Interviewer: The target is a glycosyltransferase family 2 protein from the Bacillus subtilis group.

Its sequence is: MYKPCDKKTIVSFTMVKNEADIIEVFIRYNLKFLDHMFISINRPNDETRTILQNLLNEGLPITLWEDDDPSFEQNKKTTEAYHKISKEFNFDAIIFWTPMSLYMEI

The starting minibinder is: QRFIIINFTPELAAEFLKRKGNDDFREFARLRREYRQELRKDDDDDEDDEERRRRRRRLRMRMLLAWLKLQDKLIDEIIELIDEALAARQ

Structure prediction before any mutation:
Amino acid sequence: MYKPCDKKTIVSFTMVKNEADIIEVFIRYNLKFLDHMFISINRPNDETRTILQNLLNEGLPITLWEDDDPSFEQNKKTTEAYHKISKEFNFDAIIFWTPMSLYMEI
Amino acid sequence: QRFIIINFTPELAAEFLKRKGNDDFREFARLRREYRQELRKDDDDDEDDEERRRRRRRLRMRMLLAWLKLQDKLIDEIIELIDEALAARQ
Repeated sequence: MYKPCDKKTIVSFTMVKNEADIIEVFIRYNLKFLDHMFISINRPNDETRTILQNLLNEGLPITLWEDDDPSFEQNKKTTEAYHKISKEFNFDAIIFWTPMSLYMEI
Repeated sequence: QRFIIINFTPELAAEFLKRKGNDDFREFARLRREYRQELRKDDDDDEDDEERRRRRRRLRMRMLLAWLKLQDKLIDEIIELIDEALAARQ
């Protein structure tokens, strides 16, 4: 579909681990407002990776990558993700959303 | 290209929505309290671990659904902030 020159491209970055119960709903809802979601998968031991791969295969506008680093370095990893995304993609705004932050202190 | 970066934490979101004063925020806050109480609950009644895990998963989904209802308003506010910031740039 053609979009005028004043279209804004809004994307997000999210780090996930064991979110199999909520991740599909989270992604499908956010894609109603976002043009693309970038998702870093950090060593899950549930069905999180499988669900995300199925969503990618469905053709949803998401990008997945694996993060094998077990360390909790959220600020560093977020900064690295921003630089990686900025080098490869054009966007006007990026939102850093974390679904687990809704449930904090678990 | 100029970028707008939003670090969106639940504390920031809660403050933003609380200032707007809506019943959806109160419902999310109620469910969050219920979930946190469930996490602190001792298993004194011989409940097995699997039933406890299922109950906790159900509460997580209820919280997510309440959050997504709030998020619909929050997305509108975020888009307005983005529009204002982009318009302020010449």

Designer: All structures and binding changes here are computed predictions, not laboratory measurements.

Interviewer: What do the binder substitutions Q1R, L68P and I75A do?

Designer: They are predicted to weaken binding greatly, so the starting design remains the incumbent, our best so far. In the binder's third helix, L68 rests on target Y29, and I75 on F33 and W97, while Q1 only grazes the target. The mutant cannot be placed reliably. Proline probably disrupts the helix, and alanine offers those rings little surface.

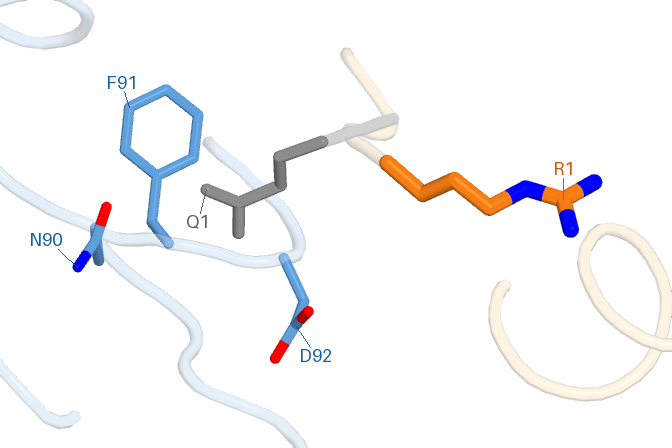
Q1R beside target F91 and D92, with the old side chain gray, the new one orange and target residues blue. Each close-up shows one of several predicted models, with close polar atoms joined by dashes; the text follows the consensus of the predictions, so the two can differ.

Interviewer: What about L39Y, R60D and L68F?

Designer: Predicted binding is far weaker, and the incumbent stays. Binder R60, in the third helix, forms salt bridges with target E19 and D21, which would probably repel aspartate. With no dependable model of this complex, the effects of the aromatic rings at 39 and 68 are unclear.

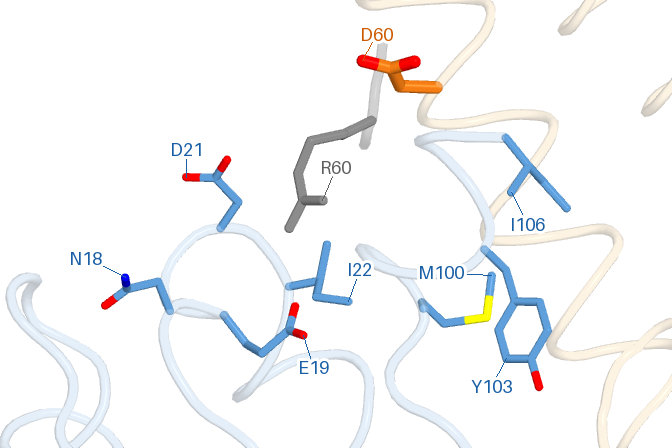
R60D with target E19, D21 and I22.

Interviewer: And R36Q, R60K and Q71S?

Designer: That mutant is predicted to weaken binding and is dropped. Its placement is uncertain. Lysine keeps the positive charge, but serine may be too short to replace binder Q71, which hydrogen-bonds to target N30 and leans on W97. Binder R36 has little contact to lose.

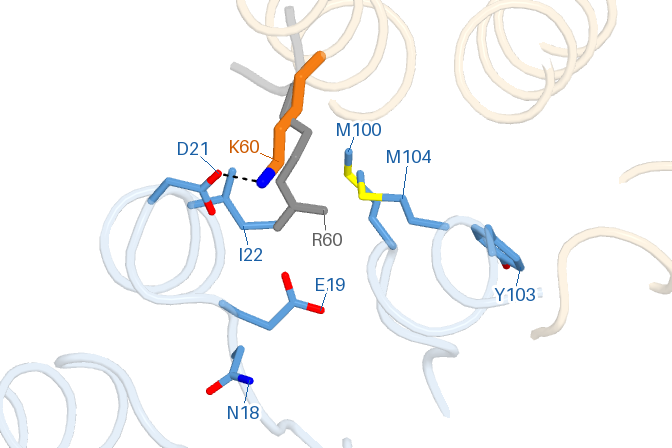
R60K near target E19, D21 and I22.

Interviewer: How do F3Y, R60F, L64K and D83W fare?

Designer: They sharply weaken modelled binding and are discarded. No trustworthy arrangement emerges, but the old contacts suggest reasons. The binder gives up R60's salt bridges and the one from D83 to target K8, while lysine brings a charge where L64 meets the target's nonpolar I22 and V25.

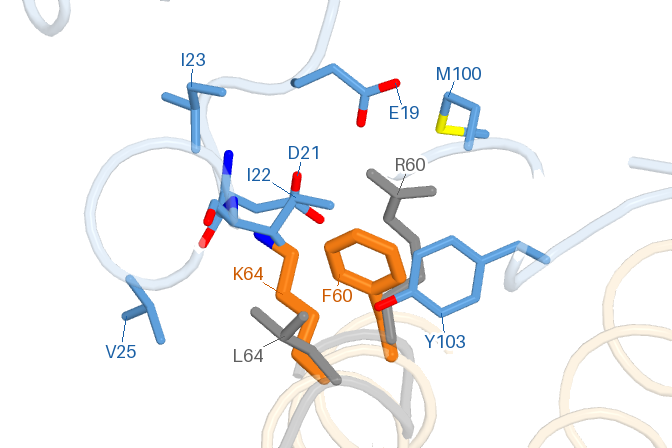
L64K and R60F laid onto the earlier design's pose, with target E19, D21, I22 and V25.

Interviewer: What happens with I5V, L64F and L65G?

Designer: Predicted binding is essentially unchanged, so the incumbent holds. On the binder's strand, V5 keeps target F96 but loses Y82. Binder F64 retains target I22 and V25 and adds F26, while G65 gives up a faint touch on V25. Gains and losses may cancel, and position 64 seems to tolerate a larger hydrophobic residue.

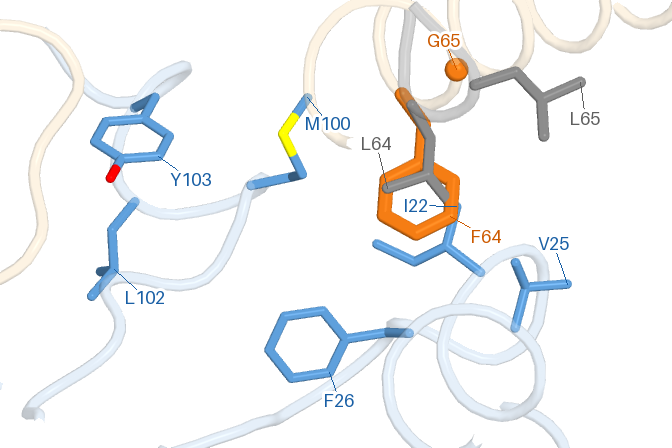
L64F and L65G with target I22, V25 and F26.

Interviewer: What about E11I, Q71M and I75L?

Designer: These are predicted to weaken binding, and none is kept. Binder E11 has no lasting contact, but methionine cannot reproduce Q71's hydrogen bond to target N30, and leucine may fit differently against target F33 and W97. The mutant's position is too uncertain to tell.

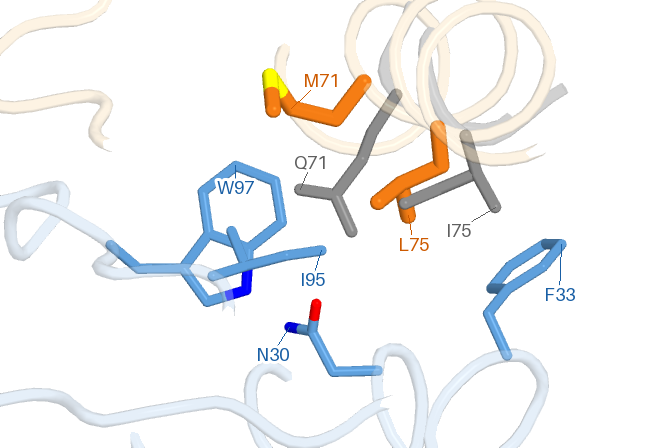
I75L and Q71M with target N30, F33 and W97.

Interviewer: And E11R alone?

Designer: It is predicted to strengthen binding and becomes the incumbent. In the binder's first helix, glutamate has no stable partner, whereas arginine just reaches target E105. Reversing the charge near an acidic residue plausibly helps, though so light a contact hardly explains the gain by itself.

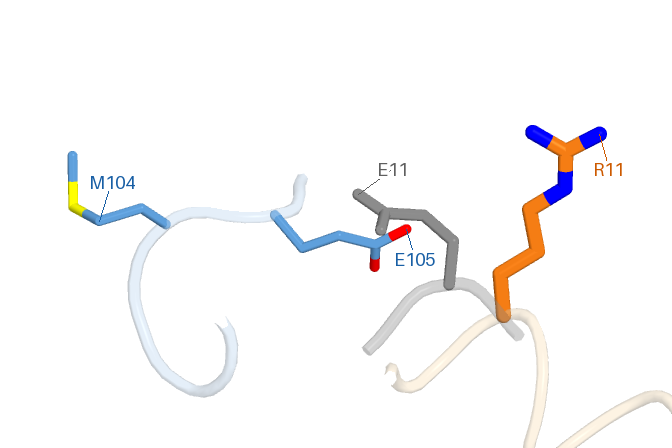
E11R beside target M104 and E105.

Interviewer: What do F28V, R60L and I82V do on that background?

Designer: They weaken predicted binding and are set aside. Binder L60 still touches target D21, but the salt bridges from that position vanish. The binder shifts: position 28 moves from target L102 to M100 and Y103, and position 82 from A93 to I10 and I95. Binder R32 takes over target E19 and D21, apparently without compensating fully, and binder M61 loses target I22.

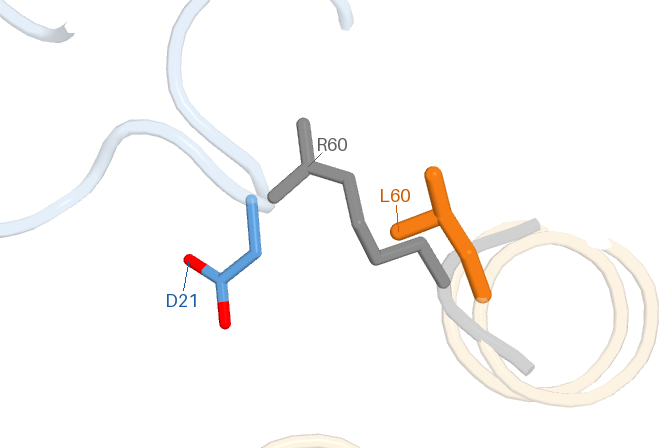
R60L and target D21, with the old binder laid onto the new pose.

Interviewer: How about N7I, M63Y, L65Y and D83S?

Designer: Binding is expected to weaken, leaving the incumbent in place. Serine cannot maintain binder D83's salt bridge to target K8, which is one plausible cost. Binder position 63 also trades target Y103 for L102, Y65 finds no regular partner, and position 7 still only skims target F96.

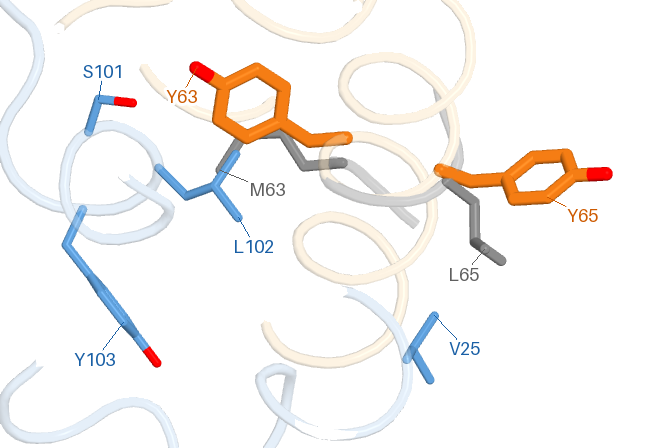
M63Y and L65Y with target V25, L102 and Y103.

Interviewer: What comes of I4L, L65F and I82E?

Designer: Much weaker predicted binding, so they are dropped. Binder I4 lies against target Y82, I94 and F96 in the incumbent, whereas L4 contacts A93 and pairs with the backbone of D92 and I94. Binder F65 settles on target V25. However, E82 loses target A93, and neighbouring D83 loses its salt bridge to target K8. A charge at 82 probably suits that nonpolar spot poorly.

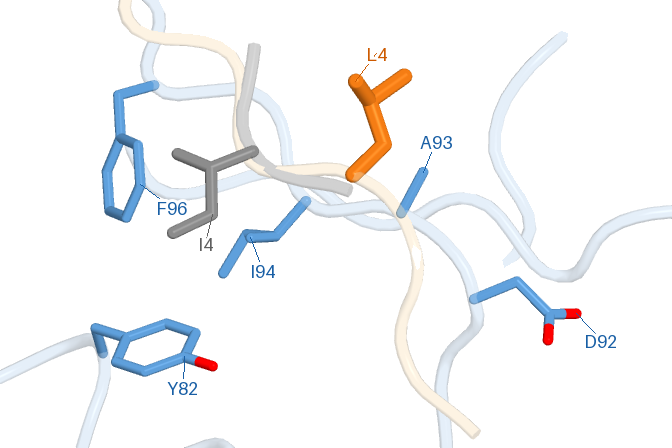
I4L with target Y82, D92, A93, I94 and F96.

Interviewer: And R57A, L65G and I82P?

Designer: This mutant is predicted to weaken binding and is not kept. Binder A57 still meets target D21, and L65G has already appeared in a neutral mutant. Suspicion therefore falls on P82, which loses target A93 and may distort the end of the third helix.

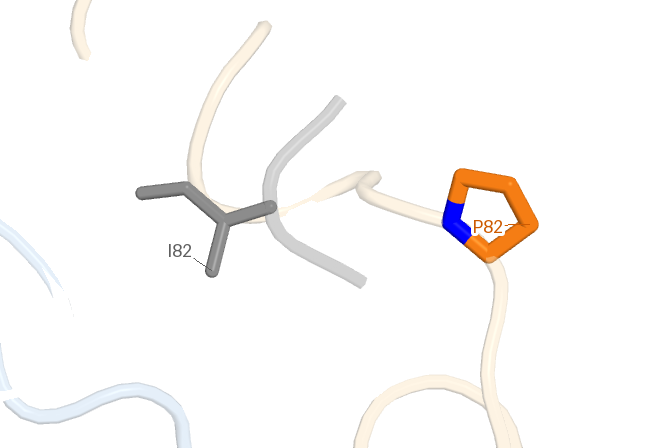
I82P, with the old binder laid onto the new pose and no target residue close enough to draw.

Interviewer: What about F28S, L64K and L86F?

Designer: Computed binding weakens greatly, and the incumbent stands. Beforehand, binder F28 touches target L102, L86 touches K8, and L64 nestles among I22, V25 and F26. Afterwards there is no reliable bound arrangement. Both mutants containing L64K fare very badly, suggesting that this patch resists a buried charge, although neither isolates it.

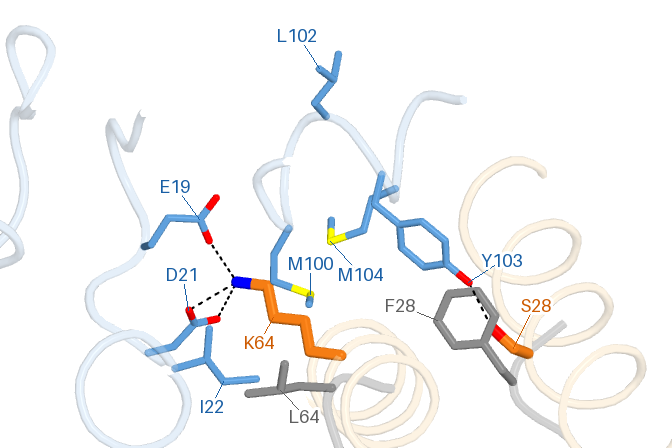
L64K and F28S with target I22, M100, L102 and Y103.

Interviewer: How do F8W, F16M and I75W turn out?

Designer: Together they are predicted to strengthen binding, and all join the incumbent. Binder W8 keeps target I95 and W97 and makes a backbone hydrogen bond with F96. Binder W75 retains target F33 and exchanges W97 for L34 and I95, while M16 stays off the interface. The larger rings may fill this hydrophobic surface better, but their contributions cannot be separated.

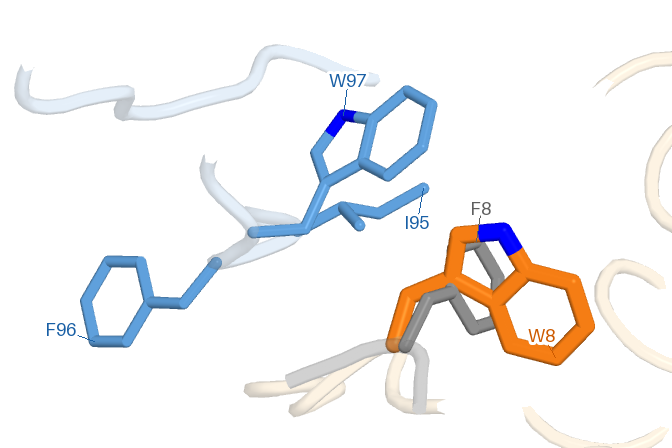
F8W with target I95, F96 and W97.

Interviewer: What does M61R do?

Designer: It is predicted to weaken binding severely, so methionine stays. From the third helix, binder M61 covers target I22 and V25, whereas arginine merely brushes D21 and I22. The position apparently needs nonpolar packing, and a nearby acidic residue is not enough to make a positive charge useful.

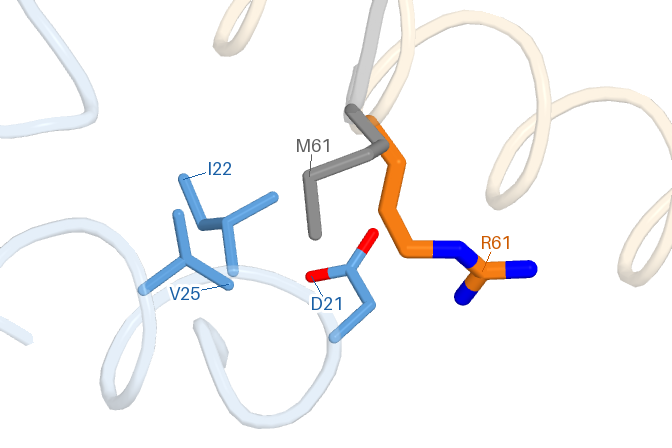
M61R with target D21, I22 and V25.

Interviewer: And F3P, I4V, I5V and I79L?

Designer: Modelled binding strengthens, making this the incumbent. Binder V4 preserves the backbone hydrogen bonds to target D92 and I94, and V5 still meets Y82 and F96. In the binder's opening loop, P3 keeps target F91 but loses Y82 and D92, while position 79 remains marginal. Valine suits strands, but the contacts do not explain the improvement.

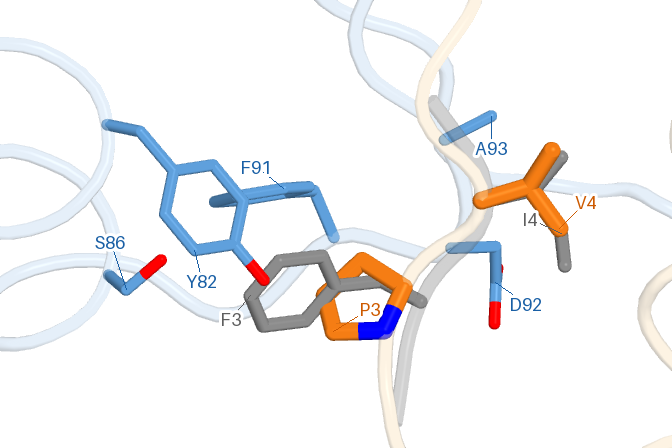
F3P and I4V with target Y82, F91, D92 and A93.

Interviewer: What happens with R32F, M61R and Q71I?

Designer: Predicted binding becomes far weaker, and the mutant is rejected. Binder R61 loses target I22 and V25, and given its effect alone, it could account for the result. In the second helix, F32 meets target Y103 but forfeits arginine's hydrogen bond to the L102 backbone. Binder I71 swaps the hydrogen bond with target N30 for contact with F33 and W97.

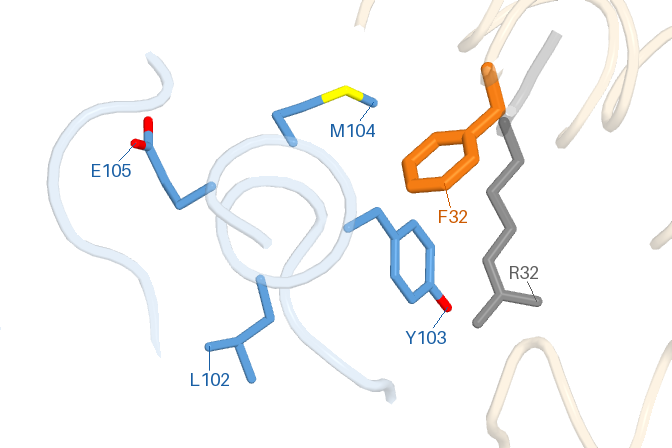
R32F with target L102, Y103 and E105.

Interviewer: What about N7F, P10E and Q71I?

Designer: They are predicted to strengthen binding and are carried forward. On the binder's strand, F7 lies against target F96, which asparagine hardly reaches. Binder I71 again trades target N30 for F33 and W97, and E10 loses proline's contact with target E105. Added packing against aromatic rings may outweigh the losses. Q71I appears in both a weaker and a stronger prediction, so a group's outcome cannot be assigned to each member.

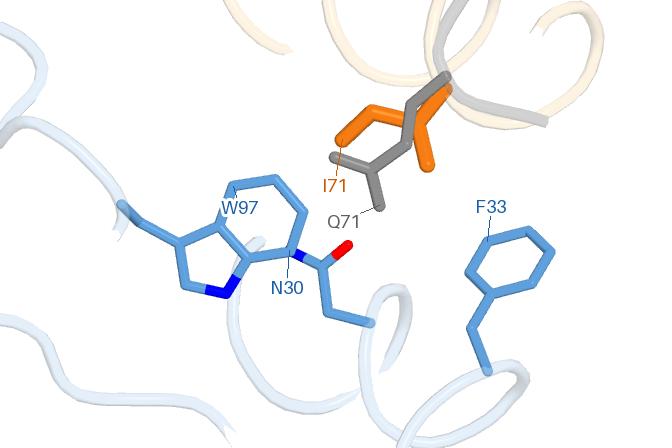
Q71I with target N30, F33 and W97.

Interviewer: And R32F, E47G and M61R?

Designer: These weaken predicted binding, so the incumbent is unchanged. Binder position 32 goes from grazing target Y103 to resting on M104, and loop position 47 has no lasting contact either way. Binder R61 again fails to replace methionine's packing on target I22 and V25, the likeliest cause.

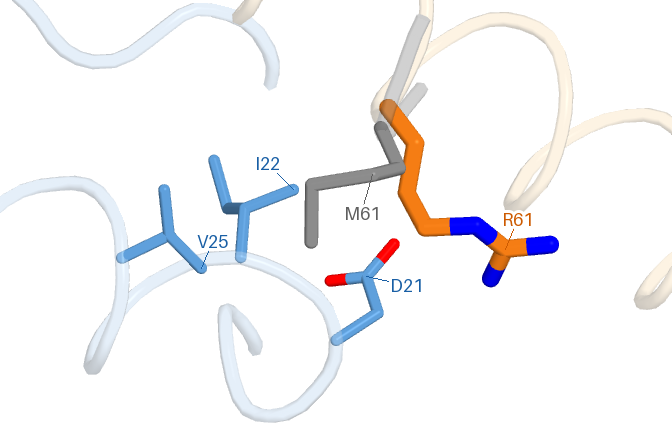
M61R beside target D21, I22 and V25.

Interviewer: Which design is best overall?

Designer: The one combining F3P, I4V, I5V, N7F, F8W, P10E, E11R, F16M, Q71I, I75W and I79L. It is predicted to bind far more strongly than the starting design, with a confidently modelled interface.

Its sequence is: QRPVVIFWTERLAAEMLKRKGNDDFREFARLRREYRQELRKDDDDDEDDEERRRRRRRLRMRMLLAWLKLIDKLWDEILELIDEALAARQ

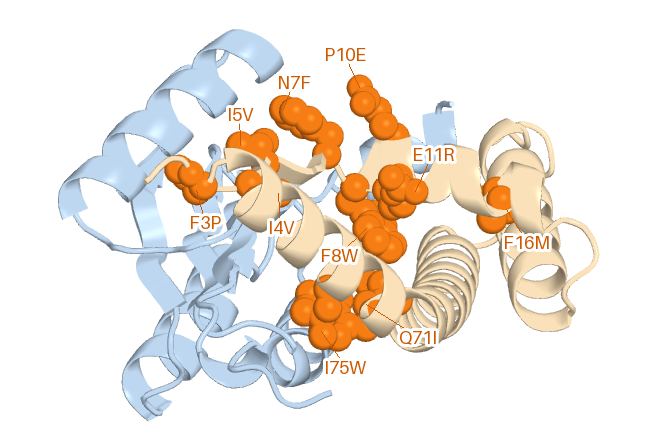
The whole final complex, with the target pale blue, the binder pale orange and side chains that differ from the start as orange spheres.

Interviewer: What does this target want from a binder?

Designer: The predictions favor a strand paired with the target's own, alongside a long helix with a hydrophobic face. Binder positions 4, 6 and 8 make backbone hydrogen bonds to target D92, I94 and F96. The best design has branched nonpolar residues at 4 to 6 and aromatics at 7 and 8.

Along the helix, they favor methionine at 61 and leucine or phenylalanine at 64 against target I22 and V25. Binder W67, L68, I71 and W75 cover the aromatic surface formed by target F26, Y29, F33 and W97, and I82 meets target I10 and A93. Complementary charges flank this face: binder R60 for target E19 and D21, and binder D83 for target K8.

The predictions argue against charges at 61, 64 or 82, proline within that helix, and removal of the flanking salt bridges. Of those warnings, only the one at 61 rests on a lone substitution; the others are inferred from combined changes.